# Antibody Fv design against a SnoaL-like domain-containing protein

Target, a SnoaL-like domain-containing protein from Mycobacteriales (residues unprefixed): MNATTTVAALLDAENVRDLRAMEQLLDPAVTFEMPFAPGGDMSVTGRDQLLALLSDSLDAENGTFVDWRLDVSALYETSTPGVVFAEYAAEAVTRFGMTYRQAYVARFSVRGGSVTWWREWFNPEPLAAVMSETA

Starting Fv (heavy chain H:, light chain L:, each numbered sequentially): VH: DVQLQESGPGLVKPSQSLSLTCTVTGYSILSNSLWNWIRQFPGNELEWMGYIDLFGITSYNPSLKSRISITRDTSKNQFFLQLNPVTTEDTATYYCARMALNKRSPDYWGQGTLVTVSA VL: DIKMTQSPSLMSASPGEKVTMTCSASSSVSHVYWYQQKPRSSPKPWIYLTSNLQSGVPARFSGSGSGTSYSLTISSMEAEDAATYYCQQATINPFTFGAGTKLEIK

This is the structural model for those sequences.
């Protein structure tokens, strides 16, 4: 599976909240980065920890979001083998009825059909609003 | 599976700083949860003090905002309470607690630690 | 601050009796949460999002309400239900608790 196909499969799995499929596409030592996270640059290392975070957000029964959709508008091959950029957007609703709309640009590193590095740039304000809804 | 354990001094003098540690096991504090401090006074009244979230952003009870600081050490899977300065009115049992966003309430509590503020 | 007023502050019930206690908010909240506390124990989550029972909570418990008026009901009192029950709102900072209803067995 080439790098672009791997990234497309990962984002398709996220769109339908298939965490088991996502697990199969993530390297055990994957790094996930959010340079513009609320509160500043943040990273999560390791597939198990990344999947735990994704489950807290996306699990159909217990996750923060009761309705989650991703729309991937572009995938870009780069001159660096295994490095792919993507543009995608999320639209979702939280369990308390807040609409979440977000646009992302992300950089992926892929090796052997698995994502090893996922860096996601996004507007921190919509995510901060979701996190503060409980306050 | 998820366990929270409070630790720190049980006795603090007025005008000094109260510092407590919550050690979390069986679950990462780098999660989509809120990490809270809650206290219960000798008359059993409960007071939410504040939380720190996944991103290190805090939310505090306005009644405490000039005295409270909640911080964390993600490498040790711990978060901390500092209340400075304290008075005898801060004598209470202090709990740390996880609030899962999907439930909007503290769903795992530590066993609590009594802190007495006395000269 | 949203004040949570619980009533009654103290009540007794015989085994098998229906028990209802109330929680009033000083302004509208989205949901109320209930905790059971027994002596020398931390509060235990009991009911979340107004009406959902935490895992392990007996089916004889129920929660209801909306806006400013909420209640916890035990359809048939059992001795193990003797405890103090607290309600809480988490709609607006600061999150606030009621003063509790102490429920005793007759």
């Amino acid at each position: 599976m080439n790098a672009t196909t791997t990234v497309a499969a990962l984002l398709d799995a996220e769109n339908v909240r298939d965490l088991r499929a996502m697990e199969q596409l993530l390297d055990p030592a994957v790094t996930f980065e959010m340079p513009f996270a609320p509160g500043g640059d943040m990273s999560v290392t390791g597939r198990d920890q990344l999947l735990a975070l994704l489950s807290d957000s996306l699990d159909a029964e217990n996750g923060t979001f009761v309705d989650w959709r991703l729309d991937v508008s572009a995938l870009y091959e780069t001159s660096t083998p295994g490095v792919v950029f993507a543009e995608y957007a999320a639209e979702a609703v939280t369990r308390f009825g807040m609409t979440y709309r977000q646009a992302y640009v992300a950089r992926f590193s892929v090796r052997g059909g698995s994502v090893t590095w996922w860096r996601e740039w996004f507007n921190p304000e919509p995510l901060a609003a979701v996190m503060s809804e409980t306050a | 599976d998820v366990q929270l354990q409070e630790s720190g001094p049980g006795l603090v003098k007025p005008s000094q700083s109260l510092s407590l540690t919550c050690t979390v096991t069986g679950y990462s504090i780098l999660s989509n949860s809120l990490w809270n401090w809650i206290r219960q006074f000798p008359g059993n009244e409960l007071e939410w003090m504040g939380y720190i979230d996944l991103f290190g952003i805090t939310s505090y009870n306005p009644s405490l905002k000039s005295r409270i600081s909640i911080t964390r050490d993600t490498s040790k899977n711990q978060f901390f309470l500092q209340l400075n300065p304290v008075t005898t009115e801060d004598t209470a049992t202090y709990y740390c607690a996880r609030m899962a966003l999907n439930k909007r309430s503290p769903d795992y509590w530590g066993q609590g630690t009594l802190v007495t503020v006395s000269a | 601050d949203i004040k949570m007023t619980q009533s009654p502050s103290l009540m007794s019930a015989s085994p098998g009796e229906k028990v209802t206690m109330t929680c009033s908010a000083s302004s509208s909240v989205s949901h109320v949460y209930w905790y059971q506390q027994k002596p020398r124990s931390s509060p235990k989550p009991w009911i979340y999002l107004t009406s959902n029972l935490q895992s392990g909570v007996p089916a004889r418990f129920s929660g209801s309400g909306s806006g400013t008026s909420y209640s916890l009901t035990i359809s048939s009192m059992e001795a193990e239900d003797a405890a103090t029950y607290y309600c809480q709102q988490a709609t607006i900072n600061p999150f606030t608790f009621g003063a509790g209803t102490k429920l005793e067995i007759k």

All structures and binding effects below were predicted by computation, and none was measured experimentally.

## 1. H:A100Y

H:A100Y greatly improved predicted binding over the starting design and was kept. The alanine in CDR-H3 had no stable target contact, whereas tyrosine hydrogen-bonded to D56 and the backbone of N62. Its long, hydroxyl-tipped side chain probably reached polar groups that a methyl could not.

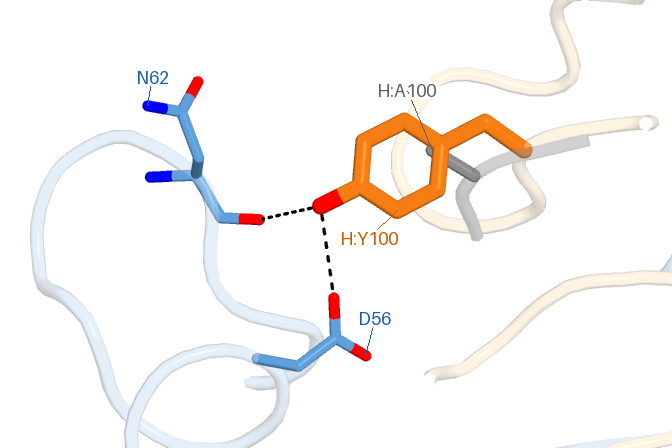
H:A100Y beside D56 and N62, with the old side chain gray, the new one orange and target residues blue. In every panel, a dashed line is a polar contact in that particular model; the description keeps to bonds found in a majority of the models.

## 2. H:N32M/H:N102S/L:S30K/L:H31F

With H:N32M/H:N102S/L:S30K/L:H31F, predicted binding was stronger, and this candidate became the best design so far. In CDR-H1, H:M32 gave up asparagine's hydrogen bond to T64 but kept the backbone bond to D56 and the M131 contact, adding packing against the helical residues L53 and D56. H:S102 retained a bond to the N62 backbone and traded D56 and T64 for R95. In CDR-L1, L:F31 grazed F96 and L:K30 found no lasting partner. No single mutation could be credited.

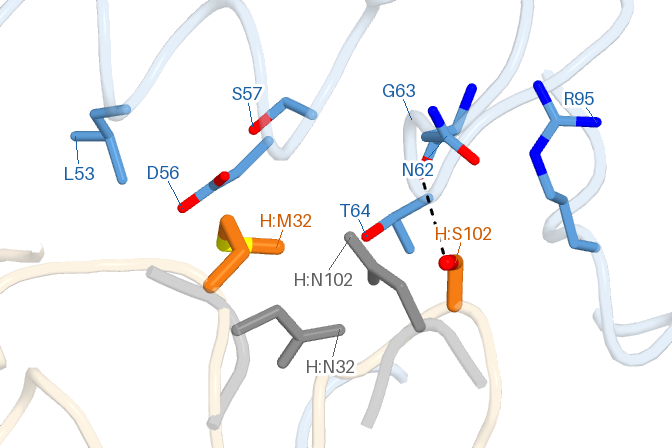
H:N102S and H:N32M with L53, D56, N62, T64 and R95.

## 3. H:L54Y

H:L54Y reduced predicted binding and was dropped. The CDR-H2 leucine had rested against M42 and M131. Tyrosine kept M42 and reached M34 and L53 but left M131, and the bond from H:S28 to Q49 disappeared. This hydrophobic patch may accommodate leucine better than a larger, rigid ring.

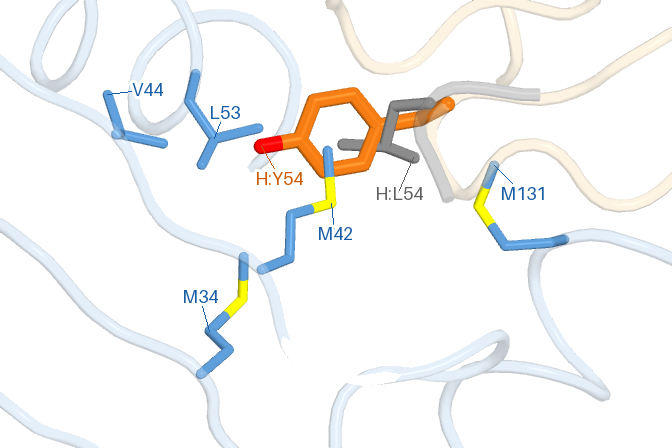
H:L54Y among M34, M42, V44, L53 and M131.

## 4. H:L34P/H:Y51R/H:F55Y/L:N93T

Predicted binding was much weaker with H:L34P/H:Y51R/H:F55Y/L:N93T, which was discarded. H:Y55 touched the same residues as phenylalanine, H:R51 met A135, H:P34 lost a marginal M131 contact, and L:T93 stayed off the target. The pose shifted, and the bonds from H:S28 to Q49 and H:Y100 to D56 were lost. Proline may have distorted CDR-H1, but its effect was not isolated.

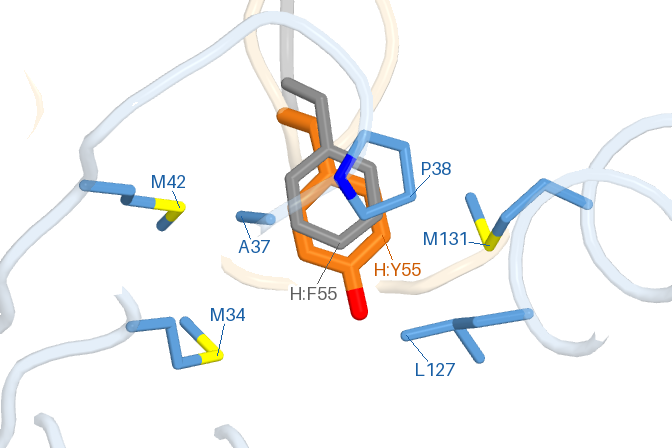
H:F55Y with M34, A37, P38, M42, L127 and M131.

## 5. H:S33Q

On its own, H:S33Q was expected to hurt binding, so the candidate was set aside. Serine had only brushed M131, while glutamine hydrogen-bonded to D56. However, H:Y100 lost its bond and packing with D56, and H:S28 lost its bond to Q49. The new bond seemed to come at the expense of existing ones.

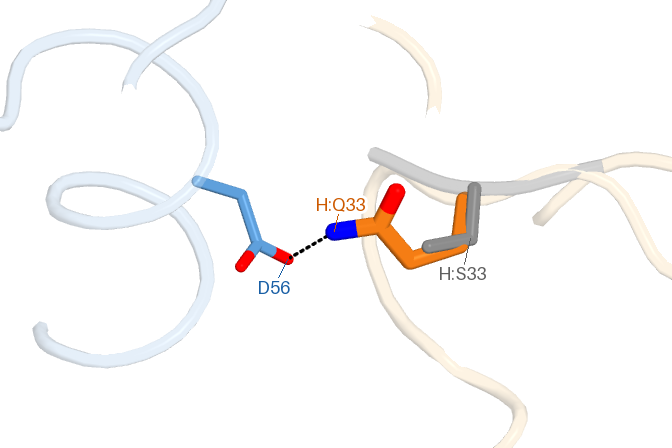
H:S33Q next to D56.

## 6. H:L30I/H:S33Q/L:I92Q

The combination H:L30I/H:S33Q/L:I92Q improved predicted binding and was carried forward. H:Q33 again took over D56 from H:Y100. H:I30, like leucine, made only glancing contacts around M42 and Q49, and L:Q92 made no steady ones. Elsewhere, H:R104 gained contacts with A135 and the M131 backbone, and L:K30 bonded to the T134 backbone. Since H:S33Q alone had been unfavorable, one or both accompanying mutations presumably made the difference, though their own contacts did not show how.

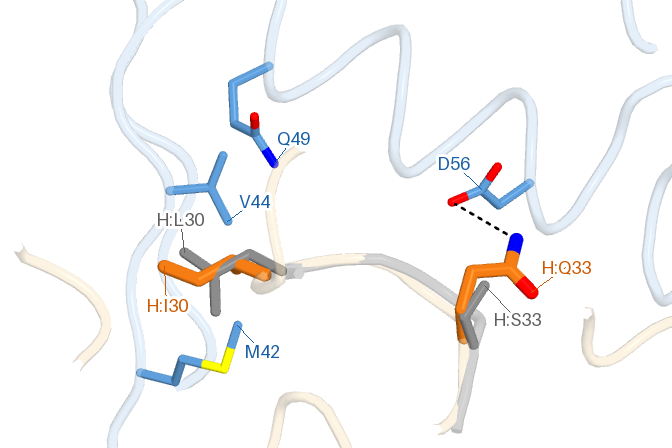
H:L30I and H:S33Q with M42, V44, Q49 and D56.

## 7. H:L34H/H:L101R/H:R104M

H:L34H/H:L101R/H:R104M gave stronger predicted binding and became the best design so far. H:H34 turned a faint M131 contact into a hydrogen bond to that residue's backbone. In CDR-H3, H:R101 left T64, stayed against M131 and bonded to the backbones of V130 and E133, as H:R104 had done. H:M104 kept the packing on F96, E133 and A135 and added T134. Together they plausibly suited the target's C-terminal end, offering donors to its carbonyls and a nonpolar neighbor to F96.

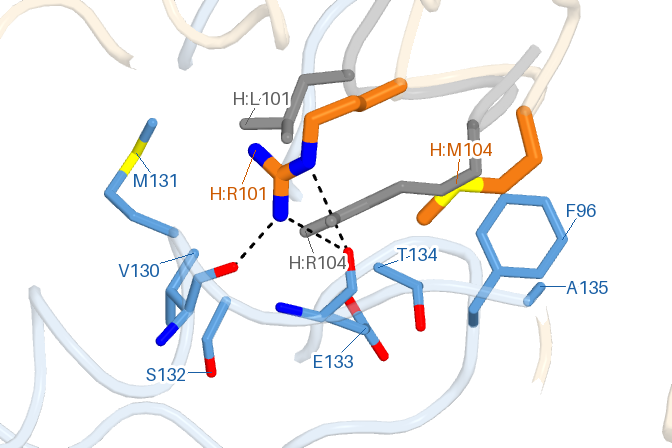
H:R104M and H:L101R with F96 and the stretch from V130 to A135.

## 8. H:S28G/H:L54P/H:R101F

H:S28G/H:L54P/H:R101F sharply reduced predicted binding and was rejected. Glycine removed the hydrogen bond to Q49, and H:P54 kept M131 but lost M42 and L53. H:F101 lay against T64, V130 and M131, yet its ring could not replace arginine's bonds to the target backbone. Any of these losses could have contributed.

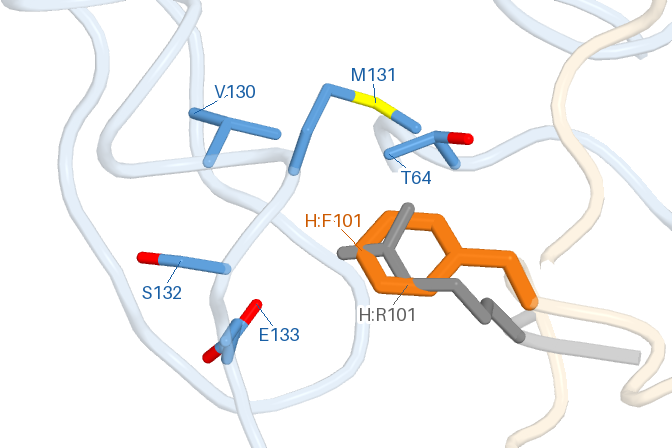
H:R101F near T64, V130, M131 and E133.

## 9. H:H34T/H:Y51L/H:D53A/L:F95E

For H:H34T/H:Y51L/H:D53A/L:F95E, predicted binding was far weaker, and none of the mutations was retained. H:T34 lost the bond to the M131 backbone, H:L51 lost tyrosine's light touch on M131 and S132, and H:A53 scarcely reached M131. H:F55 also came away from M131, while L:E95 lost T134. A general loosening around M131 was a likely cause.

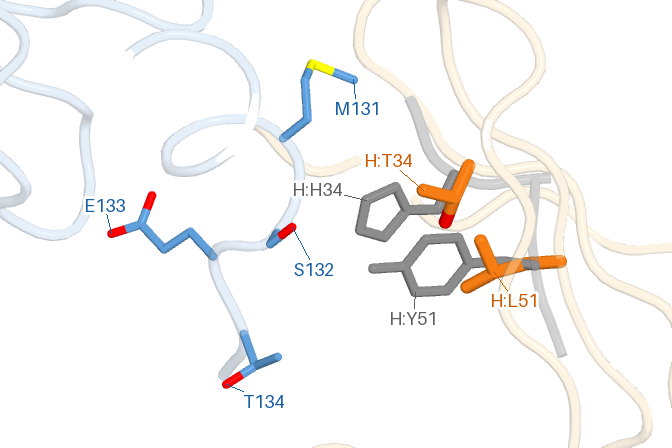
H:H34T and H:Y51L beside M131, S132, E133 and T134.

## 10. H:D53H

H:D53H weakened predicted binding, so aspartate stayed. Both side chains lay against M131, but with histidine H:L54 lost M131, H:R101 lost its bond to E133, and H:M104 lost T134. The bulkier ring may have disturbed this arrangement more than new contacts elsewhere could offset.

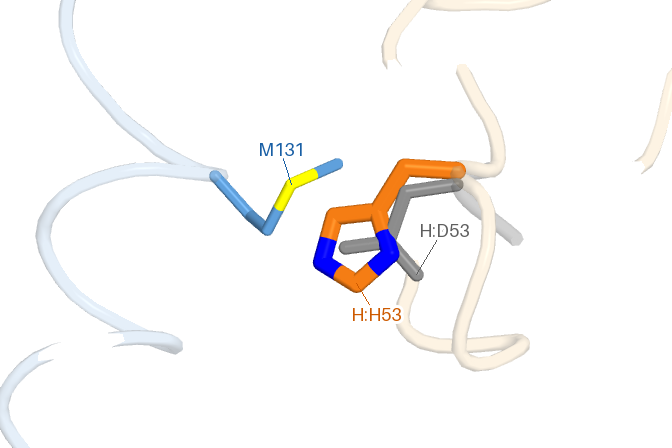
H:D53H next to M131.

## 11. H:F55I/L:K30M/L:T91M

H:F55I/L:K30M/L:T91M was expected to hurt binding considerably and was not adopted. Phenylalanine had nestled among M34, A37, P38, M42, L127 and M131. Isoleucine gained A128 and a backbone bond with G39 but lost the methionines, and CDR-H1 lost bonds to Q49 and D56. Both light-chain positions remained peripheral. Aromatic rings pack well against methionine, making H:F55I the likeliest cause, although it was not tested alone.

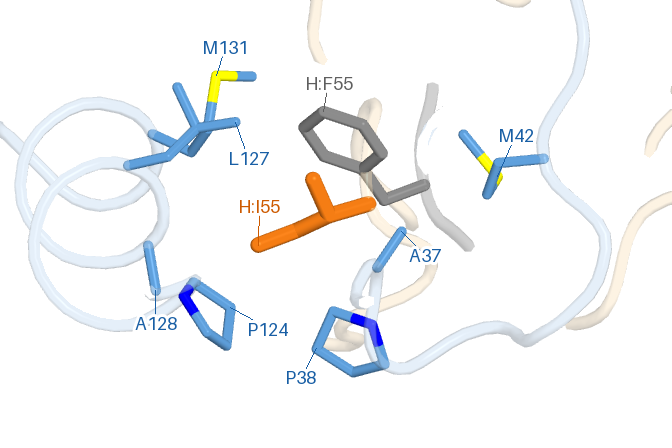
H:F55I with A37, P38, M42, L127, A128 and M131.

## 12. H:R101N

Predicted binding was reduced by H:R101N, and arginine was retained. Asparagine hydrogen-bonded to T64 but gave up the M131 packing and the bonds to the V130 and E133 backbones. It was probably too short to reach them.

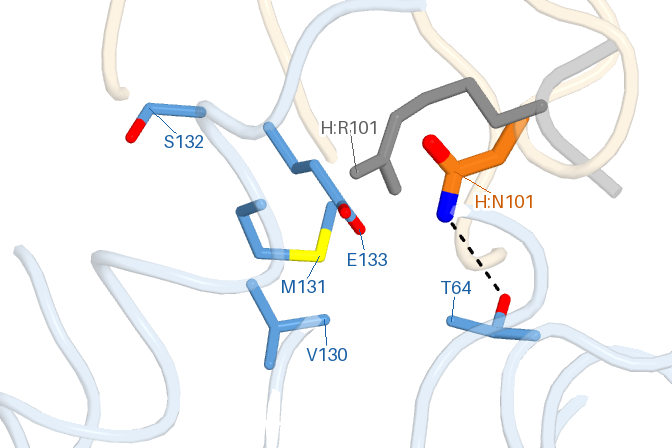
H:R101N with T64, V130, M131 and E133.

## 13. H:M32F/H:I57V/H:R101K/H:M104G

The candidate H:M32F/H:I57V/H:R101K/H:M104G had weaker predicted binding and was dropped. H:F32 added L53, F65 and L127, and H:V57 still met P38. H:K101 preserved arginine's bonds to the target backbone but not its M131 packing, while H:G104 gave up most contact with F96 and the C-terminal residues. The lost packing may have outweighed any gain from the new ring.

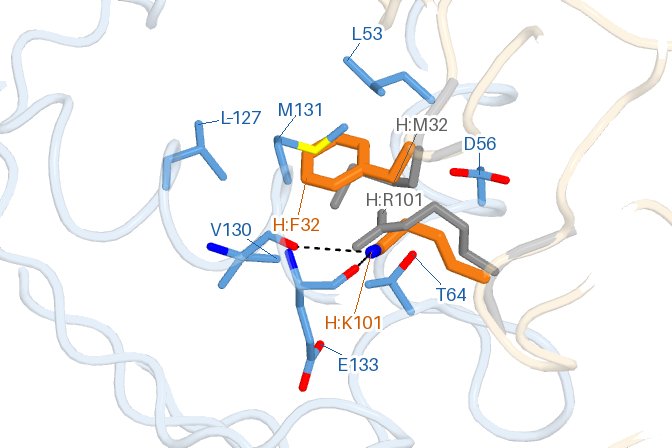
H:M32F and H:R101K with L53, D56, T64, L127, V130, M131 and E133.

## 14. L:F95D

L:F95D left predicted binding essentially unchanged and was not taken forward. The CDR-L3 phenylalanine had leaned on T134, whereas aspartate had no stable contact. That packing therefore seemed dispensable, which pointed to the heavy-chain mutations as the main problem in candidate 9.

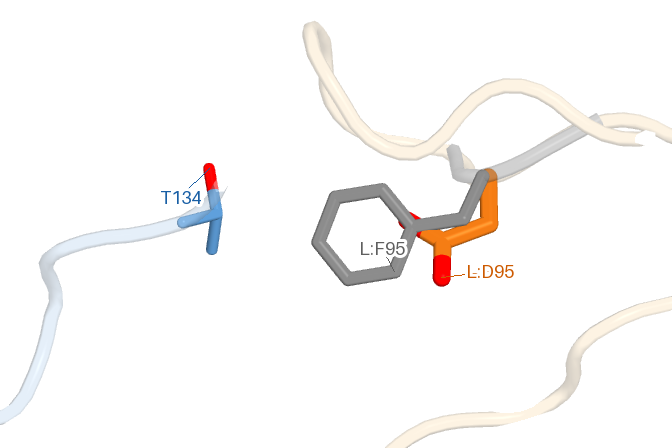
L:F95D beside T134.

## 15. H:S31F/H:F55R/H:R101S

With H:S31F/H:F55R/H:R101S, predicted binding was greatly reduced, and the candidate was discarded. No reliable pose emerged, so its contacts could not be assigned. Previously, H:S31 had skimmed L53, D56 and M131, H:F55 had occupied the hydrophobic patch, and H:R101 had bonded to V130 and E133. Crowding, a charge in that patch and lost hydrogen bonds were all possible explanations.

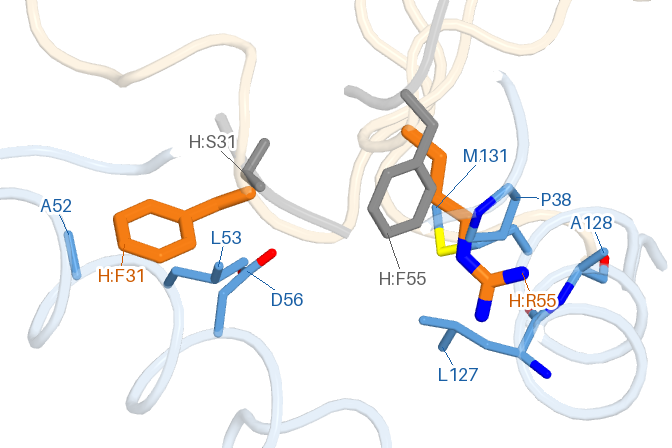
H:F55R and H:S31F laid onto the earlier design's pose, with P38, L53, D56, L127 and M131.

## Overall design and what the predictions favored

Candidate 7 was the best overall, with much stronger predicted binding than the start. It carried H:L30I/H:N32M/H:S33Q/H:L34H/H:A100Y/H:L101R/H:N102S/H:R104M and L:S30K/L:H31F/L:I92Q.

Final Fv: VH: DVQLQESGPGLVKPSQSLSLTCTVTGYSIISMQHWNWIRQFPGNELEWMGYIDLFGITSYNPSLKSRISITRDTSKNQFFLQLNPVTTEDTATYYCARMYRSKMSPDYWGQGTLVTVSA VL: DIKMTQSPSLMSASPGEKVTMTCSASSSVKFVYWYQQKPRSSPKPWIYLTSNLQSGVPARFSGSGSGTSYSLTISSMEAEDAATYYCQQATQNPFTFGAGTKLEIK

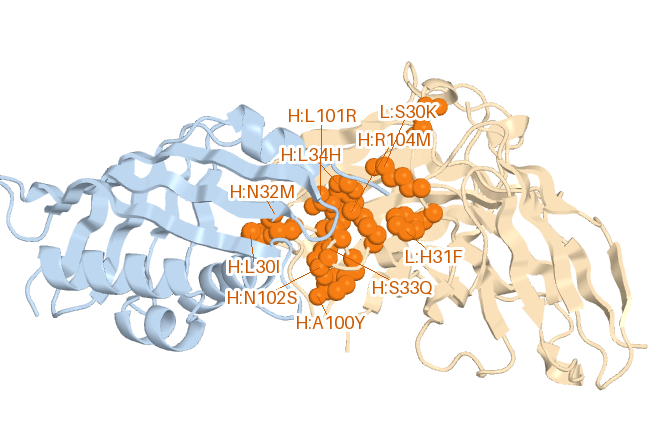
The final complex, with the target pale blue, the binder pale orange and side chains that differ from the start as orange spheres.

The predictions favored a heavy-chain interface built around M131. On the methionine-rich patch, they preferred aromatic H:F55 beside aliphatic H:L54 and compact H:D53. At the target's C-terminal end, they favored hydrogen-bond donors for its backbone, H:H34 and the long H:R101, with H:M104 covering F96. Along the helix bearing Q49 and D56, H:Y27, H:S28 and H:Q33 supplied hydrogen bonds while H:I30 and H:M32 supplied nonpolar packing. H:Y100 brought a large early gain, although it had no steady contact in the final model.

Single mutations argued against larger rings at H:D53 or H:L54, a short replacement for H:R101, and H:S33Q without its accompanying mutations. With less certainty, combined mutations argued against replacing H:F55 or placing proline or glycine at contact positions. The light-chain contact at L:F95 appeared tolerant of change.